The target is a DUF2147 domain-containing protein from Hyphomicrobiales.

Target sequence: MKKRIAVAFTLALAPAAACAETWMVVEGVDGKVKGSWTVNVAGPAINGAAAMKTERGMAVTYKVAGNAQGDNYVIQRIQPSDGVACTYVGKAAGPKAIKGTANCGRDNVRWTALRTN

Starting nanobody, numbered sequentially rather than by an antibody scheme: QVQLQESGGGLVQPGGSLRLSCAASGLTSSDSVMGWFRQAPGKEREFVAMIISIFDYTDYADSVKGRFTISRDNGKNTVYLQMDSLKPEDTAVYYCAADDDFSDALTDPEKYASWGQGTQVTVSS

A model of the two together, with the target as the first chain:
């Protein structure tokens, strides 16, 4: 045991796949609710925090949790500061863009994200 | 139907500046993208710069970074290309391009559905 210990290899930053990313996010008519999501993507899992502003400048913050399966994304708000629960359903639209809808109760509104790392 | 009108081309000495404009009509989506491409004689059309309206997200070809700046007019579908420190190798016909719904590779001319007629830029002593 002792001698072939290969200690090897510490460099293992193998789970580097969990690096933080910034997504520019718009939602609602004409993208009037805007901000960023700071997310970690680890395999299919997506977790992070959002800082958004309404057209009138009101801050809305929440956590996000969800997953990607192939080109398809399903993400939910967690602990939204305005009490509005939303589910985001989207599909990859090219290398960095995700397009879809946010279902916030009775309404579906457009949702678009651009992954900017 | 999207229509694009370029202006601002001309003859300038090396080290000089020009500003190109492209006015678009008929764009209906907030997800639109507008860009500039150029084609020198005997060469393929190449990407210069692009902007995605809803994000004000820009990208540039490496050959123009630091010298060219793309921008847009607030509330209008007009984009500008400010070209500074011009070099003879910037001589080309410059084309405005647009797509009403961006996707895929934004530097690929085949992804842009609409094109202007082009404006000549000549950098020569």
């Amino acid at each position: 045991m002792k001698k072939r210990i290969a200690v090897a290899f510490t460099l293992a930053l193998a789970p580097a796949a969990a690096c933080a990313e910034t997504w520019m996010v718009v939602e609602g008519v004409d993208g009037k609710v805007k901000g960023s999501w700071t997310v970690n993507v680890a395999g299919p899992a997506i977790n992070g925090a959002a800082a958004m502003k309404t057209e009138r400048g009101m801050a809305v913050t929440y956590k996000v949790a969800g997953n990607a399966q192939g080109d398809n994304y399903v993400i939910q708000r967690i602990q939204p500061s305005d009490g509005v629960a939303c589910t985001y359903v989207g599909k990859a639209a090219g290398p960095k863009a995700i397009k879809g809808t946010a279902n916030c109760g009775r309404d579906n509104v457009r949702w678009t994200a651009l992954r900017t790392n | 139907q999207v229509q694009l009108q370029e202006s601002g081309g001309g003859l300038v000495q090396p080290g000089g500046s020009l500003r190109l404009s492209c006015a678009a009509s008929g764009l209906t989506s907030s997800d639109s993208v507008m860009g500039w491409f150029r084609q020198a004689p005997g060469k393929e059309r190449e990407f210069v710069a692009m902007i995605i309206s809803i994000f004000d997200y820009t990208d540039y070809a490496d050959s123009v970074k630091g010298r060219f700046t793309i921008s847009r007019d607030n509330g209008k579908n007009t984009v500008y290309l400010q070209m500074d420190s011009l070099k003879p190798e910037d001589t080309a016909v410059y084309y405005c391009a647009a797509d009403d719904d961006f996707s895929d590779a934004l530097t690929d001319p085949e992804k842009y559905a609409s094109w202007g007629q082009g404006t000549q830029v000549t950098v020569s002593s």

All structures and changes in binding described here are computed predictions, unconfirmed by measurement.

## Step 1: D104G

Binder D104, in CDR3, only grazes target A93, G94 and P95. What happens when D104G removes its side chain?

Result: The mutation is predicted to weaken binding, so the starting design remains the current lead. Glycine grazes the same residues, and the contacts do not explain the loss.

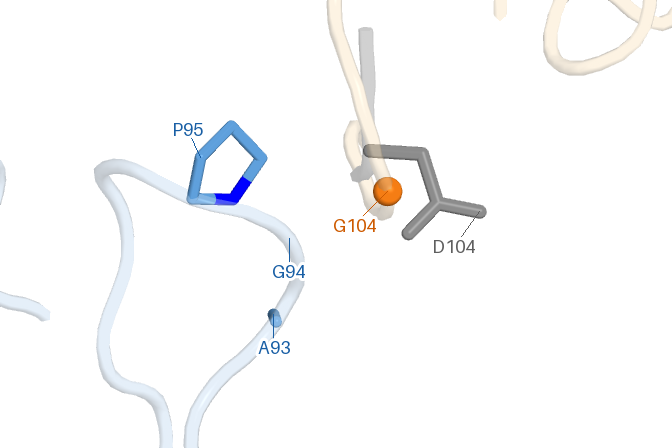
D104G near target A93, G94 and P95, with the old side chain in gray, the new residue in orange and target residues in blue. Each close-up shows one of several predicted models, with close polar atoms joined by dashes; a bond that most other predictions lack is treated as absent in the text.

## Step 2: I52K/F55L/D101N

In CDR2, I52 brushes target L114, and F55 rests on target M24, V25, V26, T112, A113 and L114. In CDR3, D101 forms a salt bridge with target K99. How does I52K/F55L/D101N fare?

Result: The set is computed to be strongly unfavorable and is dropped. The nanobody can no longer be placed reliably. A new charge beside a hydrophobic patch or the loss of the salt bridge could be responsible, but the effects are not separated.

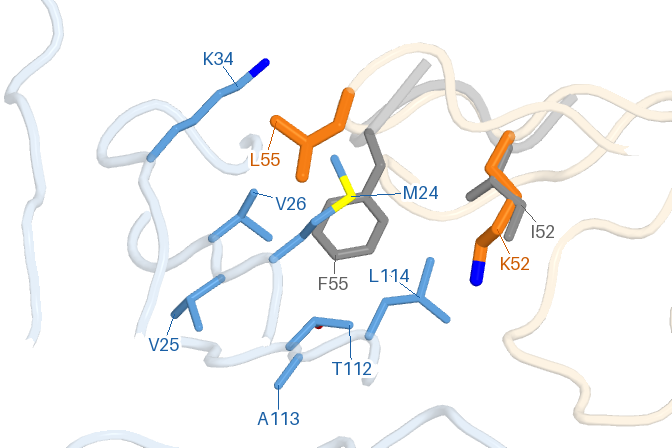
F55L and I52K laid onto the earlier pose, near target M24, V25, V26 and L114.

## Step 3: A105M

Binder A105 makes only glancing contact with target P95. What does the longer side chain of A105M do?

Result: Predicted binding is about the same, and the mutation is not kept. M105 finds no lasting partner, which may explain the indifference, although binder D104 gains a hydrogen bond to the backbone of target K96.

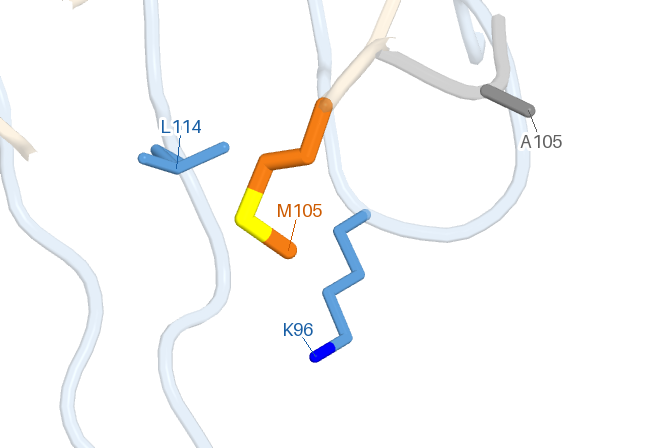
A105M near target K96 and L114, with the old binder laid onto the new pose.

## Step 4: F55L

The ring of binder F55 lies across target strand residues M24 to V26 and T112 to L114. What is the effect of F55L alone?

Result: It is predicted to be harmless, but brings no gain and is not kept. Leucine still covers target M24, V25, V26 and L114. Binder L106 picks up target L114, while binder I54 loses target V26. A branched hydrophobic side chain apparently suffices here, so F55L alone does not account for step 2.

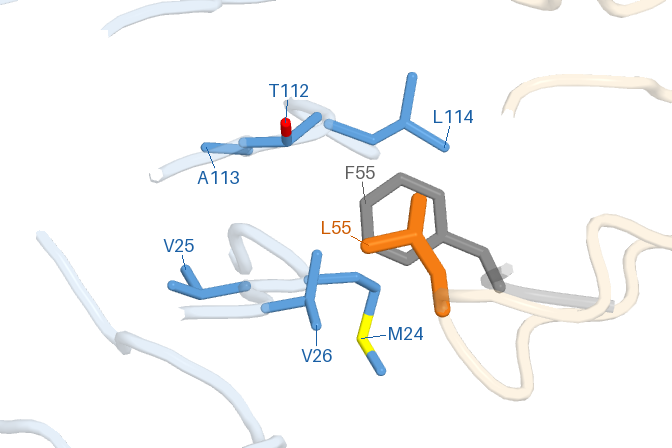
F55L against target M24, V25, V26, T112, A113 and L114.

## Step 5: A105N/L106G/T107V

In CDR3, A105 skims target P95, while L106 and T107 have no consistent contact with the target. Does A105N/L106G/T107V make a difference?

Result: The predicted effect is neutral, and the current lead stands. None of the new residues engages the target steadily, though binder D104 now lies against target K96 and hydrogen-bonds to its backbone. This stretch seems to contribute little in the starting design.

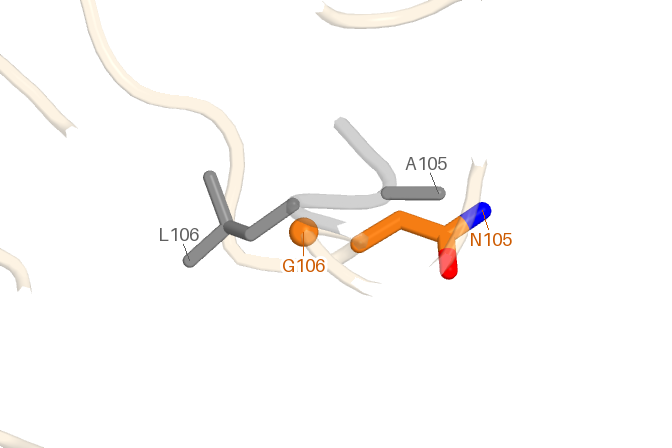
A105N and L106G, with no target residue close enough to be drawn.

## Step 6: D104H

Binder D104 sits at the fringe of target A93, G94 and P95. What follows when D104H exchanges its carboxylate for an imidazole ring?

Result: The mutation is predicted to strengthen binding, and this variant becomes the current lead. H104 makes no persistent contact, and binder F102 loses its backbone hydrogen bond to target K99, so the contacts leave the gain unexplained.

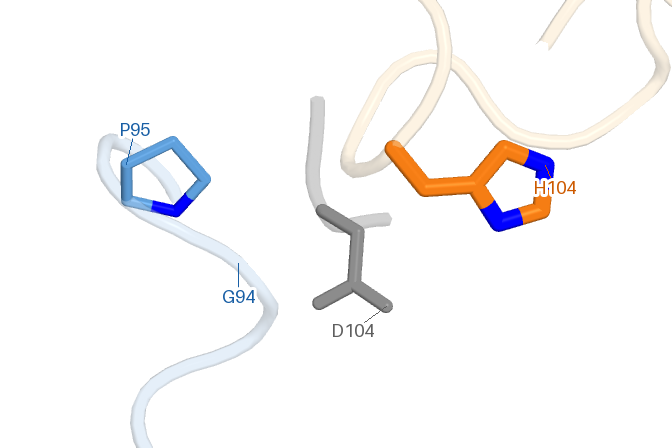
D104H near target G94 and P95.

## Step 7: D31S/S103N/T107Y

Binder D31, in CDR1, forms salt bridges with target K99 and R110. Binder S103 rests on target A93, and binder T107 has no regular partner. How does the complex respond to D31S/S103N/T107Y?

Result: The set is predicted to destabilize the complex greatly and is discarded. No dependable binding arrangement emerges. Losing the charge of binder D31 is a plausible cause, though this step does not isolate it.

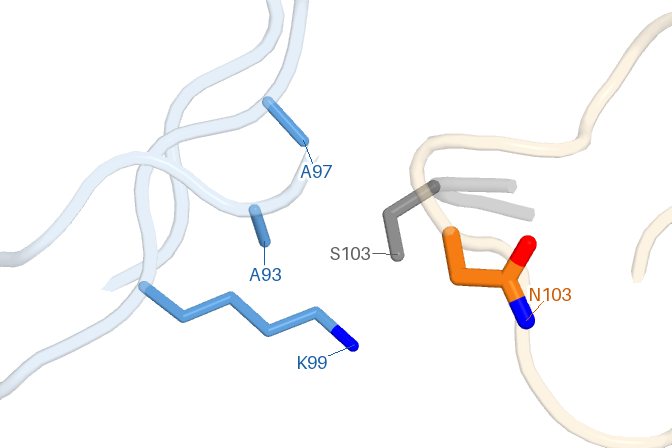
S103N near target A93, A97 and K99.

## Step 8: Y57V

Y57, in CDR2, lies against target M24, L114 and T116. What does Y57V change?

Result: The predicted effect is negative, so tyrosine stays. Valine keeps only target M24 and is probably too short to span the surface that the ring covers.

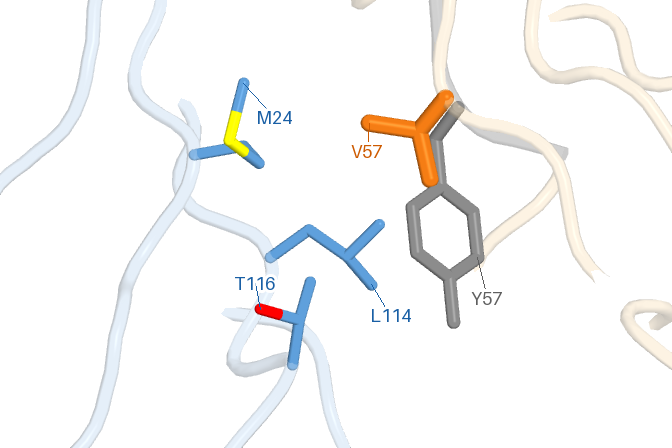
Y57V beside target M24, L114 and T116.

## Step 9: D31S

Binder D31 pairs with the positive charges of target K99 and R110. What does D31S do on its own?

Result: It is predicted to weaken binding sharply and is rejected. Serine holds no steady contact. In CDR2, F55 also loses target T112 and A113, and Y57 loses target M24. The charge pairing seems to help seat the whole nanobody, and its loss could be enough to explain step 7.

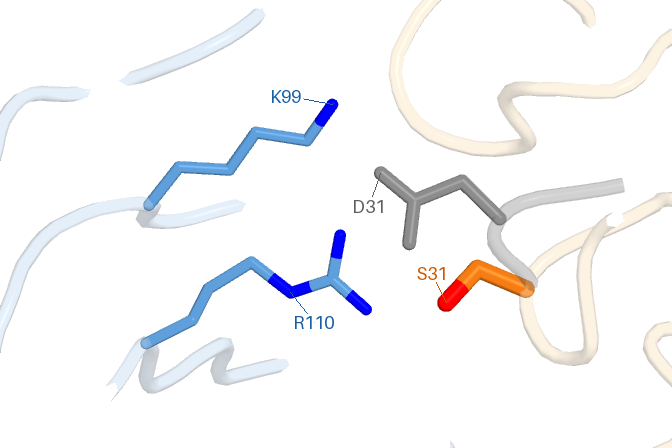
D31S beside target K99 and R110.

## Step 10: F102R

In the current lead, F102 of CDR3 nestles against target A97, T112 and L114. How does F102R affect the complex?

Result: The mutation is predicted to be very harmful and is not kept. The nanobody's position becomes uncertain. Arginine probably suits this largely nonpolar surface poorly, and it brings positive charge to a site that already holds target K99 and R110.

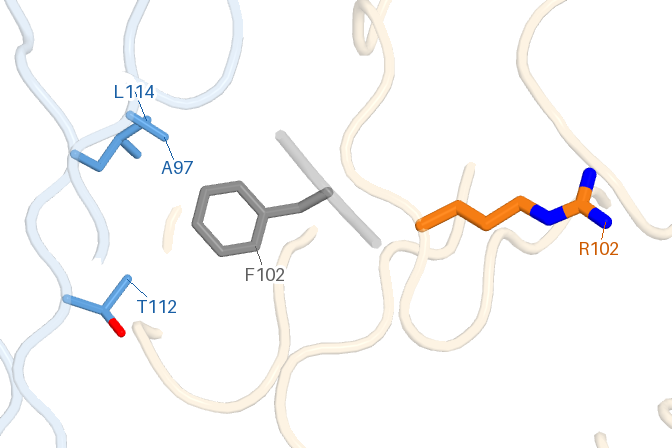
F102R laid onto the earlier pose, with target A97, T112 and L114.

## Step 11: F55M/Y57M/L106Q

Binder F55 covers target M24 to V26 and T112 to L114, binder Y57 meets target M24, L114 and T116, and binder L106 brushes target K96. What comes of F55M/Y57M/L106Q?

Result: The predicted effect is strongly negative, and the current lead is unchanged. M55 retains target M24, V26 and L114, M57 retains target L114 and T116, and Q106 only skims target K96 and L114. Binder F102 and S103 lose target A97 and A93, respectively. Flexible methionines may pack less well than rings, but no single mutation can be blamed.

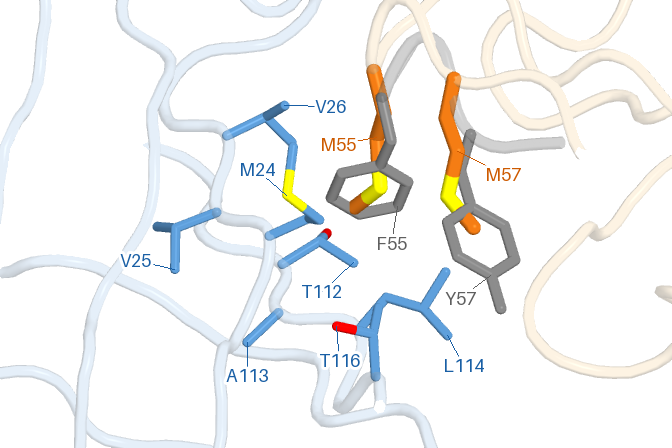
F55M and Y57M near target M24, V26, L114 and T116.

## Step 12: F102W

Binder F102 touches target A97, T112 and L114. What happens when F102W enlarges its ring system?

Result: The mutation is computed to be neutral, and phenylalanine stays. Tryptophan holds target A97 and L114. Binder S103 gains a hydrogen bond to target K99, while binder D31 loses its salt bridge to that lysine. The site appears to have room for a larger aromatic group.

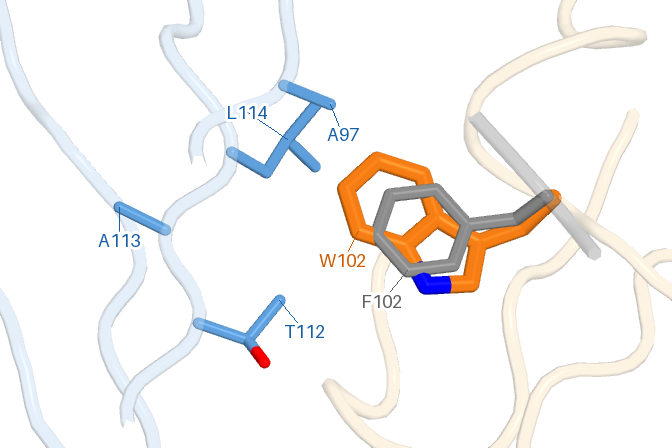
F102W with target A97, T112, A113 and L114.

## Step 13: F102D

The same binder F102 rests on target A97, T112 and L114, not far from target K99. How does an acid fare there, as F102D?

Result: It is computed to be highly unfavorable and is dropped. No trustworthy pose is found. Since either charge fares badly and tryptophan is tolerated, this position likely depends on hydrophobic bulk.

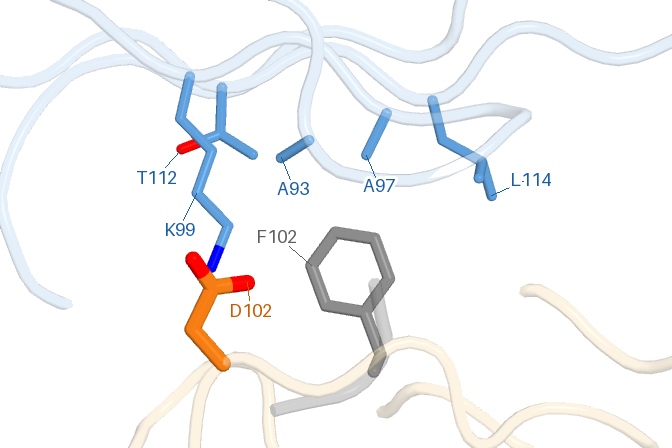
F102D laid onto the earlier pose, with target A93, A97, K99, T112 and L114.

## Step 14: S30A/S32A/H104G

In the current lead, S30 of CDR1 hydrogen-bonds to target R110, while binder S32 and H104 lack stable contacts. What is the effect of S30A/S32A/H104G?

Result: The set is predicted to stabilize the complex, and all three mutations enter the current lead. Binder A30 lies against target D30 and makes a backbone-to-backbone hydrogen bond with target V29. A32 stays unengaged, and G104 grazes target A93 and A97.

Binder D31 gives up target K99 but gains packing and a hydrogen bond with target T112. Binder I54 packs against target K34, and binder F55 loses target T112 and A113. A better fit of CDR1 may be the reason, especially as glycine at 104 is computed to be unfavorable in step 1, but no mutation can be credited individually.

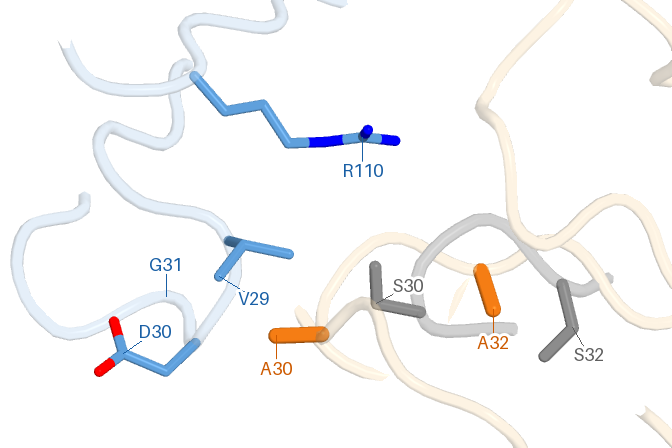
S30A and S32A near target V29, D30, G31 and R110.

## Step 15: G104L

Binder G104 now lightly touches target A93 and A97. What does adding a side chain through G104L do?

Result: It is predicted to weaken binding severely, so glycine remains. The binding geometry is no longer well defined. Leucine might disturb the loop in its present arrangement, but size alone is a doubtful explanation, since histidine is predicted to be helpful in step 6.

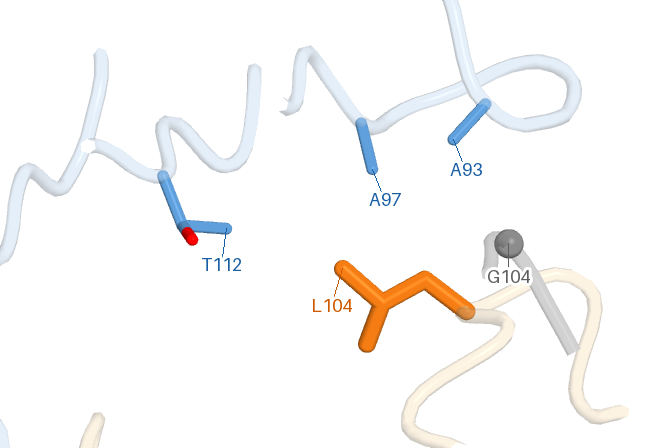
G104L near target A93, A97 and T112.

## Step 16: L106W

In the current lead, L106 of CDR3 leans on target L114. How does L106W fare?

Result: The mutation is predicted to be helpful and joins the current lead. W106 settles on target A97. Binder D100 gains a backbone hydrogen bond to target R110, and binder F102 gains packing against target K99. The broad indole ring may help seat CDR3 along the target's strands.

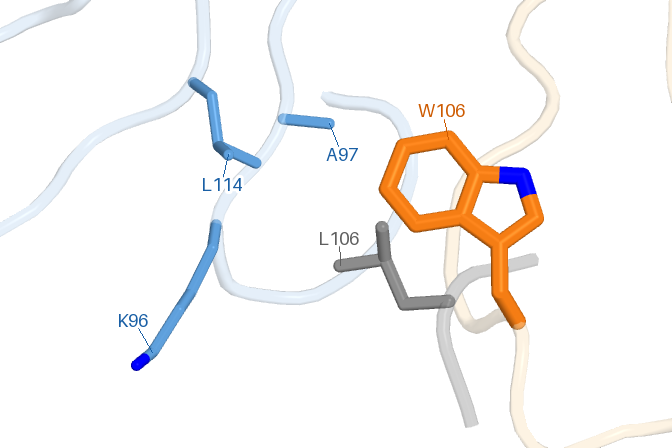
L106W near target K96, A97 and L114.

## Step 17: I52F/F55M/D100N

Binder I52 just reaches target L114, binder F55 covers target M24, V25, V26 and L114, and binder D100 has a backbone hydrogen bond to target R110. What follows from I52F/F55M/D100N?

Result: The set is predicted to destabilize the complex greatly and is not kept. The nanobody has no reliable placement. Crowding in CDR2 or reduced negative charge near target R110 could contribute. F55M also appears in step 11, but is never tested alone.

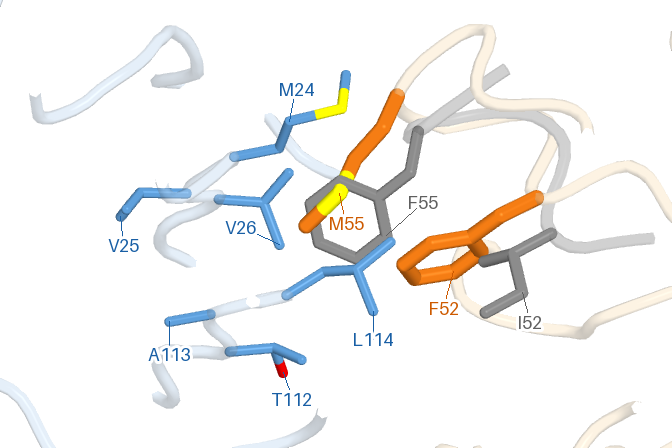
F55M and I52F near target M24, V25, V26 and L114.

## What does this target want from a binder?

The best design comes from step 16. It carries S30A/S32A/D104G/L106W relative to the start and is predicted to bind far better, with a confidently modelled interface.

Final sequence: QVQLQESGGGLVQPGGSLRLSCAASGLTSADAVMGWFRQAPGKEREFVAMIISIFDYTDYADSVKGRFTISRDNGKNTVYLQMDSLKPEDTAVYYCAADDDFSGAWTDPEKYASWGQGTQVTVSS

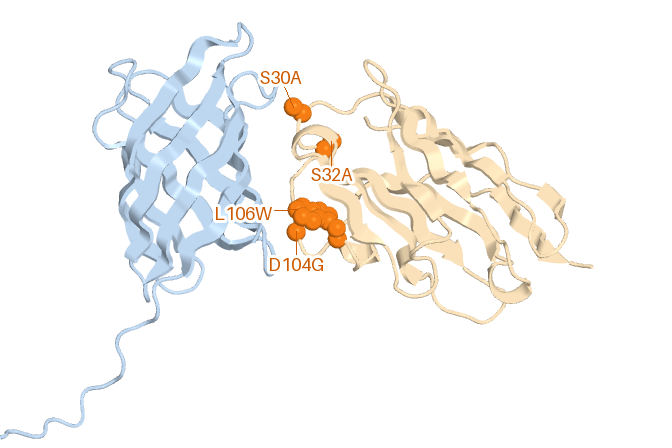
The whole final complex, with the target in pale blue, the binder in pale orange and side chains that differ from the start as orange spheres.

The predictions favor hydrophobic side chains on the target's strands, with an acid beside its basic residues. Aspartate is favored at binder position 31, where it pairs with target R110 and hydrogen-bonds to target T112. Binder position 102 suits an aromatic ring, phenylalanine or tryptophan, against target A97. In CDR2, phenylalanine or leucine at 55 covers target M24, V25, V26 and L114, flanked by binder I54 and by Y57, which is preferred to valine.

Tryptophan at binder position 106 adds packing on target A97. Alanines at binder positions 30 and 32 with glycine at 104 are favored as a set, and the preference at 104 seems to depend on context.

The predictions argue against replacing binder D31 with serine, placing a charge at 102, shortening Y57 to valine or putting leucine at 104. The combinations that alter binder I52 or introduce M55 are also disfavored, although their individual effects remain unknown.